User: The target is a bacterial ferrous iron transporter FeoA-like domain-containing protein. Where does this nanobody sit on it?

Target: MKLSQIKIGQRFRVLKVDSEGEIGKRLVEMGFVFGAEGRVIRVALLGDPIQICLGGYNISIRKSEAEKIIVEQLPECRKIRNRHGRRWWWNR

Starting nanobody: QVQLVESGGGLVQAGGSLRLSCAVSGRTSNVFRTGWFRQAPGKEREFVATILWINDYTLYADSVKGRFTISRDTAKNMVFLQMNSLKIEDTALYYCAVGPNPDAPRARDRNGYVYWGQGTQVTVSS

Backbone model:
């Protein structure tokens, strides 16, 4: 499935990225490689960009970029930390 | 703020090896990439190598691929550049740099790096 299809709060693992184009090369340089794990945190009020946590880093990508990333959805394995004890830009 | 201190530069004969170190300190939670750039006299600062802190993914300039290896010690926030099979054209001032922003346009572009060290001189003699 595409990363653009992952719902807010859901976890994913990267299976592949179309790296032939300039956009795909940028996505790899942002850390989107085989086996990378992340979570969709939010979508901006205008529907684009999509904010994700990838390996503990907050990353904003366009919906069109997320469509180039093939993922598998991961089940929720542990509870999300209490929001009061977390700064979501700096926490991993 | 992030602070960078390079070390390990020196004089070495062609074909030799040298290991550069970069100590990264300060607000290291804001570090996404650490890269090495170099500047020879009269030339622009050029990309050498970079490593992503998220997964240790590495990129190299074509001119150093196969000869140089970038790595890091995650416990100590140290980044290393192992330089093997050194050539006279590798002579330059070597800078360590930090890119805090994963959204930067290109990992090879010096404009994507915000914090810079003072540099360490590498001189390769024949």
């Amino acid at each position: 499935m595409k990363l653009s299809q992952i719902k807010i709060g859901q976890r994913f693992r990267v299976l592949k990225v179309d790296s032939e184009g300039e956009i795909g090369k940028r996505l790899v340089e942002m850390g989107f490689v085989f086996g990378a794990e992340g979570r969709v945190i939010r979508v901006a009020l205008l529907g684009d960009p999509i904010q994700i946590c990838l390996g503990g880093y907050n990353i904003s990508i366009r919906k069109s970029e997320a469509e180039k990333i093939i993922v598998e959805q991961l089940p929720e394995c542990r509870k999300i930390r209490n929001r009061h004890g977390r700064r979501w830009w700096w926490n991993r | 703020q992030v602070q960078l201190v390079e070390s390990g530069g020196g004089l070495v004969q062609a074909g030799g090896s040298l290991r550069l170190s970069c100590a990264v300190s300060g607000r290291t939670s804001n570090v996404f990439r650490t890269g090495w750039f170099r500047q020879a006299p009269g030339k622009e600062r050029e990309f050498v190598a970079t490593i992503l802190w998220i997964n240790d993914y590495t990129l190299y300039a074509d001119s150093v691929k196969g000869r140089f290896t970038i790595s890091r010690d995650t416990a100590k926030n140290m980044v290393f550049l192992q330089m093997n099979s050194l050539k006279i054209e590798d002579t330059a001032l070597y800078y360590c740099a930090v890119g805090p922003n994963p959204d930067a346009p290109r990992a090879r572009d010096r404009n994507g790096y915000v914090y810079w060290g003072q540099g360490t001189q590498v001189t390769v003699s024949s």

Advisor: The site spans a target helix carrying Glu22, Arg26, Val28, Glu29 and Met30, the stretch from Gly31 to Ala36, and the strands and turn from Leu54 to Ser60. Every structure and outcome here is computed, and none comes from measurement. Numbering is sequential along each chain, with no antibody scheme. Each step modifies the parent, meaning the best design so far.

User: What does F32W do in the binder's CDR1?

Advisor: Phe32 rests against target Met30 and Tyr57. With tryptophan, predicted binding is weaker, and no reliable pose emerges. The larger ring may not fit between those side chains.

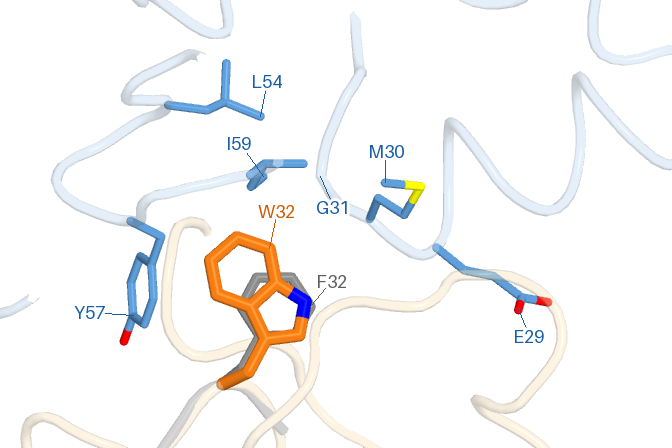
F32W is overlaid on the parent's pose near target Met30 and Tyr57, with the old side chain gray, the new one orange and target residues blue. Only one of the repeated predictions is pictured each time, with dashes for its possible hydrogen bonds; only those that persist from model to model count as bonds in the text.

User: What about N30S, V31I and P102G together?

Advisor: Asn30 has no stable contact, Val31 makes a backbone hydrogen bond to target Tyr57, and Pro102 in CDR3 lies against target Ile59. The set is predicted to impair binding and leaves the pose uncertain. Glycine might loosen CDR3, but the substitutions cannot be judged separately.

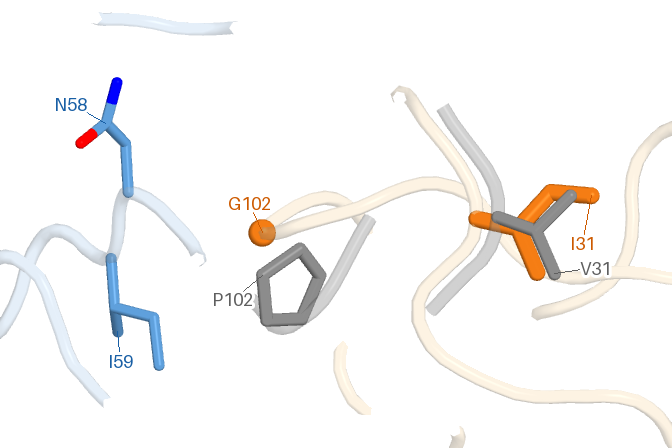
P102G and V31I are overlaid on the parent's pose, with target Asn58 and Ile59.

User: And P105T?

Advisor: Pro105, in CDR3, forms a backbone hydrogen bond to target Arg26. Threonine is predicted to be harmful. The binder cannot be placed with confidence, perhaps because proline's ring held the backbone in position for that bond.

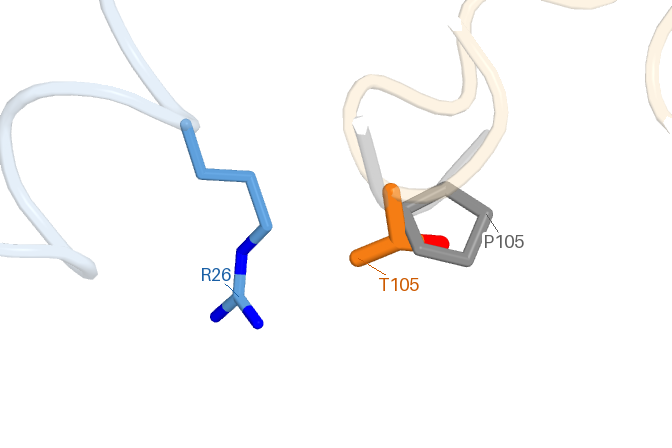
P105T is shown beside target Arg26.

User: How does R106K fare?

Advisor: Arg106, also in CDR3, only grazes target Glu29. Predicted binding weakens, with no dependable pose. Lysine keeps the charge, so arginine's reach or branched tip may matter, though so faint a contact explains little.

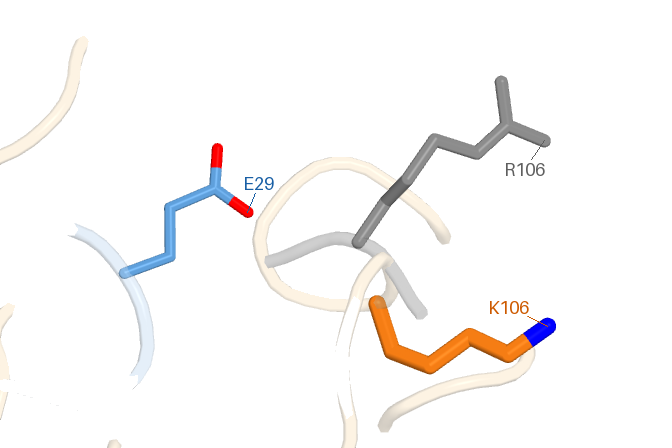
R106K is shown beside target Glu29.

User: What happens with I54V, D103P and A104G?

Advisor: Ile54 in CDR2 nestles against target Leu54, Gly55 and Tyr57. In CDR3, Asp103 brushes target Arg26, Met30, Ile59 and Ser60, and Ala104 brushes that same arginine. This step is predicted to impair binding, and its pose is unresolved. Reduced nonpolar packing or an altered CDR3 backbone could be responsible.

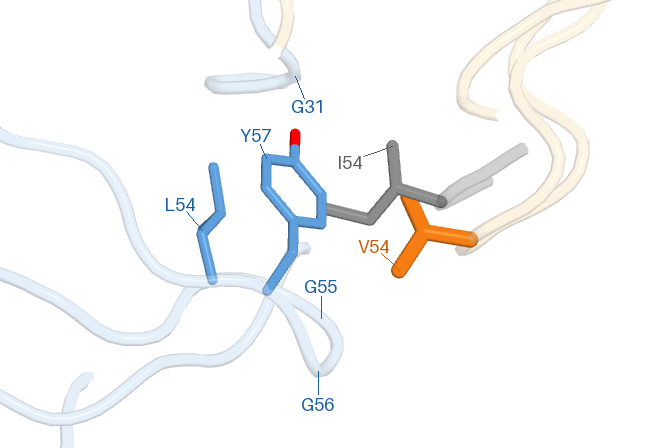
I54V appears with target Gly31, Leu54, Gly55 and Tyr57.

User: And S29G?

Advisor: Ser29 in CDR1 has no lasting contact with the target. The substitution is predicted to be harmless, leaving binding about the same, and is not carried forward. Glycine makes no steady contact either, which probably explains the tolerance, although binder Arg106 now leans on target Arg26.

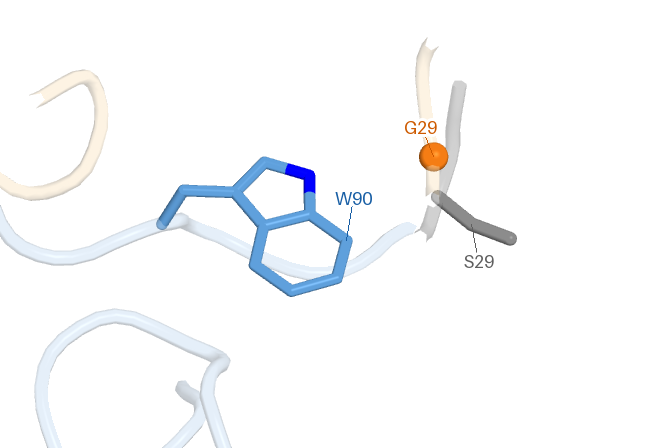
S29G is shown with target Trp90.

User: What does P102L do?

Advisor: Pro102 sits against target Ile59. Predicted binding is weaker with leucine, and the placement is unreliable. Since leucine is also nonpolar, proline's compact shape or rigidity may be what suits this spot.

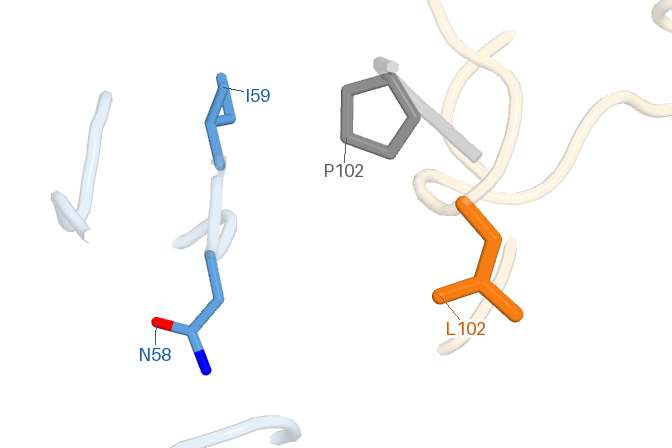
P102L is overlaid on the parent's pose near target Asn58 and Ile59.

User: What about W53R?

Advisor: Trp53 in CDR2 hardly reaches target Tyr57. Arginine is predicted to improve binding, and this design becomes the parent. Arg53 lies against that tyrosine and hydrogen bonds to it. Elsewhere, binder Ile54 gains contact with target Ala36, binder Asn55 hydrogen bonds to the backbone of target Phe34, and binder Pro102 meets target Met30. A flexible chain replacing a bulky ring may let the neighboring residues settle closer.

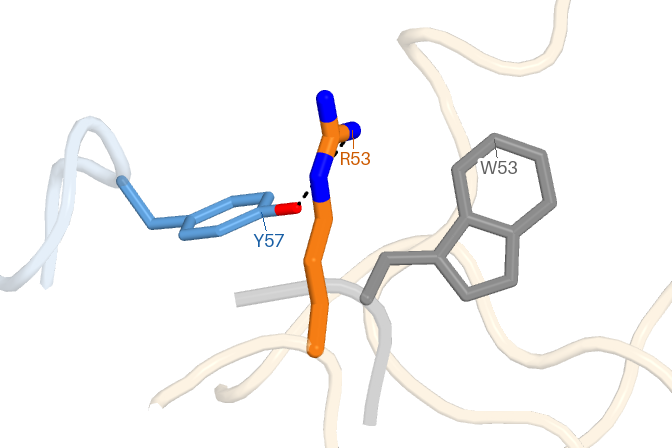
W53R is shown beside target Tyr57.

User: How do L59F, D103M and V114A fare?

Advisor: Leu59 in CDR2 touches target Glu29, Asp103 now rests on target Ile59, and Val114 in CDR3 has no stable contact. Predicted binding is stronger, so all three enter the parent. Phe59 covers target Val28 as well as Glu29, Met103 spreads over target Met30, Ile59 and Ser60, and Ala114 remains unengaged. Broader nonpolar packing plausibly helps, though no substitution is isolated.

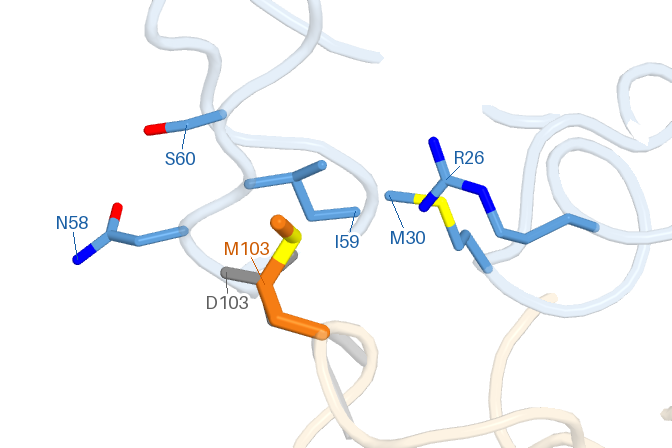
D103M appears with target Arg26, Met30, Ile59 and Ser60.

User: What follows from F59Y, R106N and R108N?

Advisor: Phe59 contacts target Val28 and Glu29. In this parent, Arg106 forms salt bridges with target Glu22 and Glu29 and leans on target Arg26, while binder Arg108 also pairs with Glu29. Predicted binding is far weaker, without a trustworthy pose. Losing positive charge beside the glutamates is a likely cause, but the added hydroxyl could contribute.

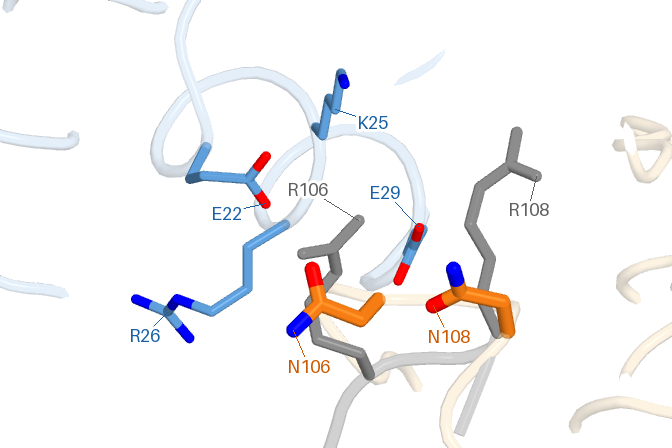
R106N and R108N are overlaid on the parent's pose near target Glu22, Lys25, Arg26 and Glu29.

User: And V31T, R53W and R106D?

Advisor: Val31 and Arg53 both engage target Tyr57, and Arg106 bridges the target glutamates. The combination is predicted to be very harmful, and its contacts cannot be assigned reliably. Aspartate would probably repel the glutamates, and restoring tryptophan may undo the earlier gain.

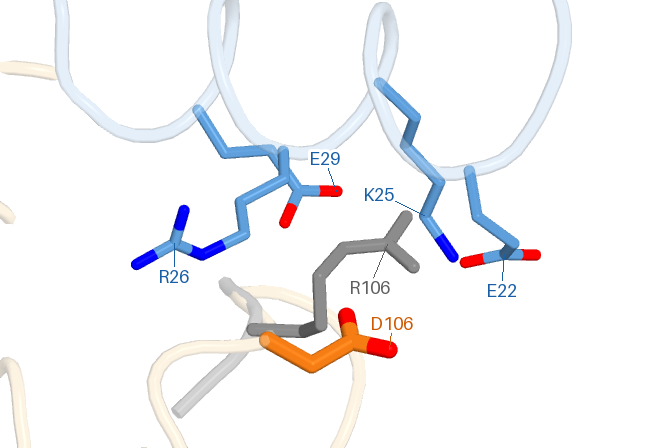
R106D appears with target Glu22, Lys25, Arg26 and Glu29.

User: What about I54F, P102M and R108N?

Advisor: Ile54 fits among target Gly31, Ala36, Leu54, Gly55 and Tyr57. Pro102 touches target Met30, Tyr57 and Ile59, and Arg108 pairs with target Glu29. This step is predicted to impair binding greatly.

Phe54 loses target Ala36, Met102 touches only target Ile59 and Ser60, and Asn108 has no steady partner. Binder Arg106 gains target Lys25, but binder Asn55, Tyr57 and Met103 lose target Phe34, Val28 and Met30, respectively. The larger side chains may push the surfaces out of register, compounding the lost salt bridge.

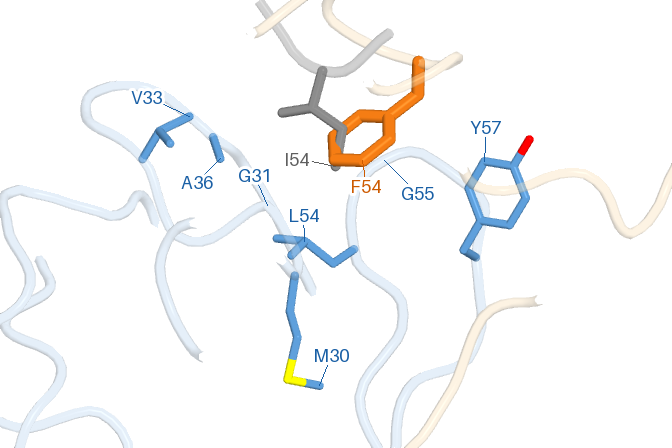
I54F is shown among target Gly31, Ala36, Leu54, Gly55 and Tyr57.

User: What do V31D, R53Y and N55M do?

Advisor: Val31 makes its backbone hydrogen bond to target Tyr57, Arg53 lies against that residue, and Asn55 bonds to the backbone of target Phe34. Much weaker binding is predicted, with no clear pose. Methionine lacks asparagine's hydrogen-bonding amide, and a new charge or ring near the tyrosine might also interfere.

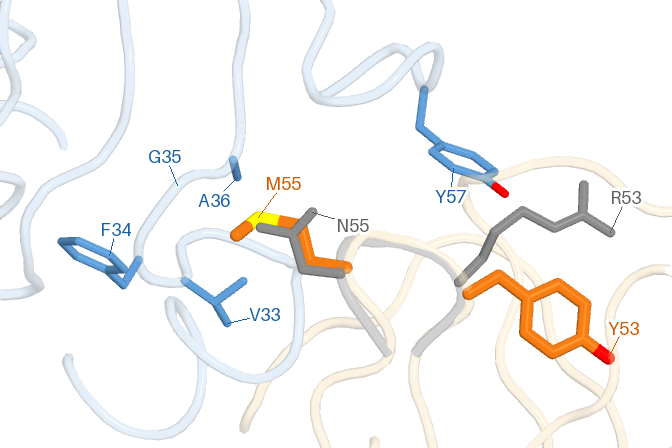
N55M and R53Y are overlaid on the parent's pose near target Val33, Phe34 and Tyr57.

User: And N55S, Y57M and M103Q?

Advisor: Asn55 bonds to target Phe34, the binder's own Tyr57 covers target Val28 and Val33, and Met103 contacts target Met30, Ile59 and Ser60. Together the substitutions are predicted to be strongly harmful. Ser55 merely skims target Val33, and Met57 retains only that valine. Gln103 still touches target Met30 and Ile59 and hydrogen bonds to the backbone of target Ser60. That bond apparently cannot offset the losses in CDR2.

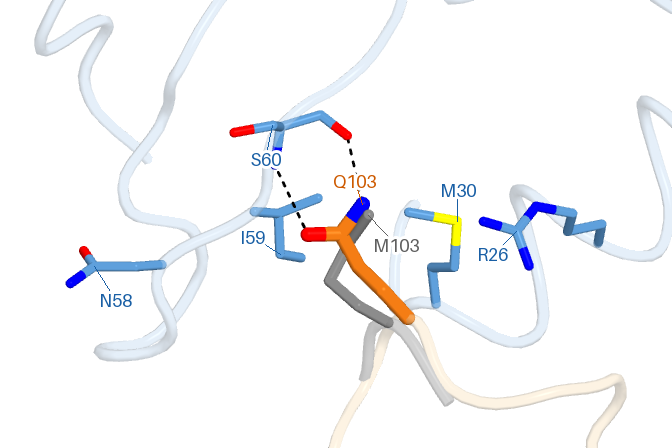
M103Q appears with target Met30, Ile59 and Ser60.

User: How about I54T, N55H and Y57N?

Advisor: Ile54 occupies the patch around target Leu54, Asn55 holds the backbone of target Phe34, and binder Tyr57 covers target Val28 and Val33. Predicted binding becomes far weaker, and the pose is in doubt. Threonine and asparagine probably cover these nonpolar surfaces poorly, while histidine may miss the backbone bond.

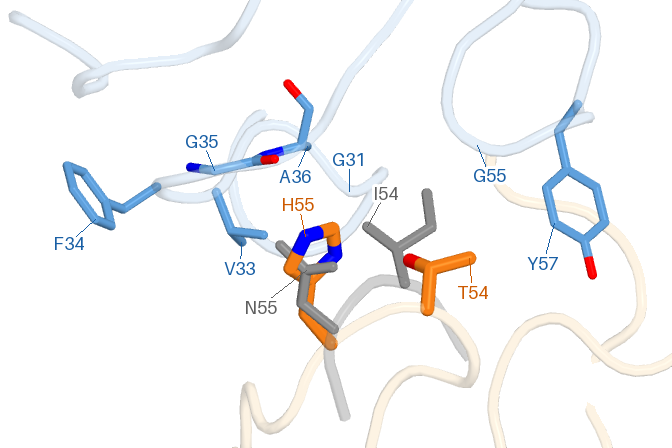
N55H and I54T appear with target Val33, Phe34, Ala36 and Tyr57.

User: What happens with P100L, N101S and A107N?

Advisor: In CDR3, Pro100 and Asn101 have no stable contacts, while Ala107 rests on target Glu29 and makes a backbone hydrogen bond to it. Predicted binding is far stronger, and all three are carried forward. Leu100 and Ser101 remain unengaged, and Asn107 keeps alanine's contacts. However, binder Met103 and Ala104 gain backbone hydrogen bonds to target Arg26. The loop may settle better against the helix, but the contacts do not reveal which substitution is responsible.

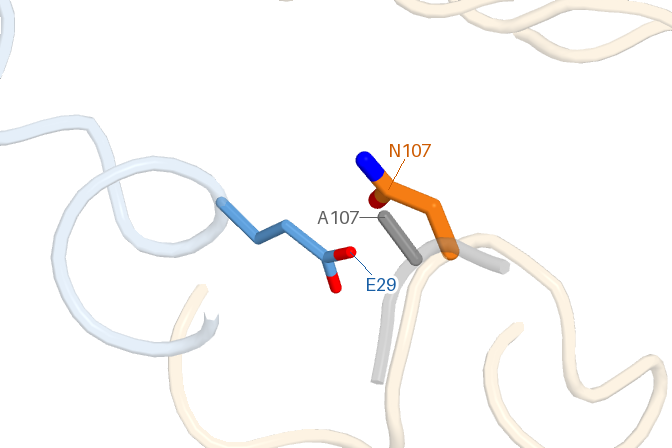
A107N is shown beside target Glu29.

User: Which design is best overall?

Advisor: It carries W53R, L59F, P100L, N101S, D103M, A107N and V114A. Its interface is modelled with confidence, and its predicted binding is far stronger than the starting nanobody's.

Final design: QVQLVESGGGLVQAGGSLRLSCAVSGRTSNVFRTGWFRQAPGKEREFVATILRINDYTFYADSVKGRFTISRDTAKNMVFLQMNSLKIEDTALYYCAVGLSPMAPRNRDRNGYAYWGQGTQVTVSS

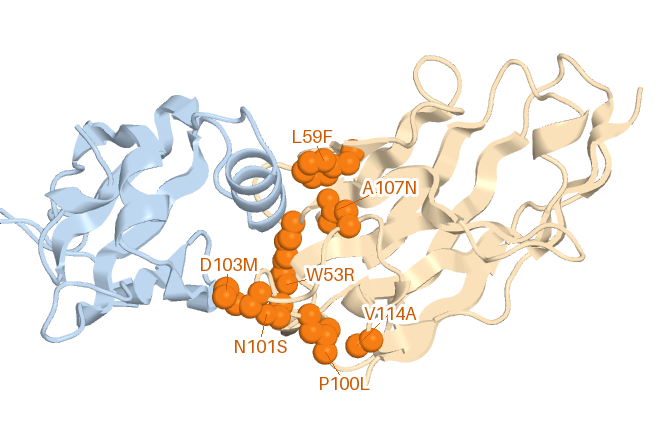
The whole final complex shows the target in pale blue and the binder in pale orange, with side chains that differ from the start as orange spheres.

User: What does this target want from a binder?

Advisor: The predictions favor close nonpolar packing supported by hydrogen bonds and salt bridges. Around target Met30, Tyr57 and Ile59, that means binder Phe32, compact Pro102 and flexible Met103, with Arg53 against the tyrosine and a backbone bond from Val31. In CDR2, they favor branched Ile54 beside target Leu54, the amide of Asn55 at the backbone of target Phe34, and aromatic binder Tyr57 and Phe59 over target Val28.

Along the helix, they favor positive Arg106 between target Glu22 and Glu29, and a CDR3 that retains Pro105 and offers backbone bonds from positions 103, 104 and 107 to target Arg26 and Glu29.

Single substitutions argue against tryptophan at binder position 32 or 53, leucine at 102, threonine at 105 and lysine at 106. Less certainly, because the substitutions come in groups, the predictions also disfavor resizing Ile54, replacing binder Asn55 or Tyr57, and removing positive charge at 106 or 108.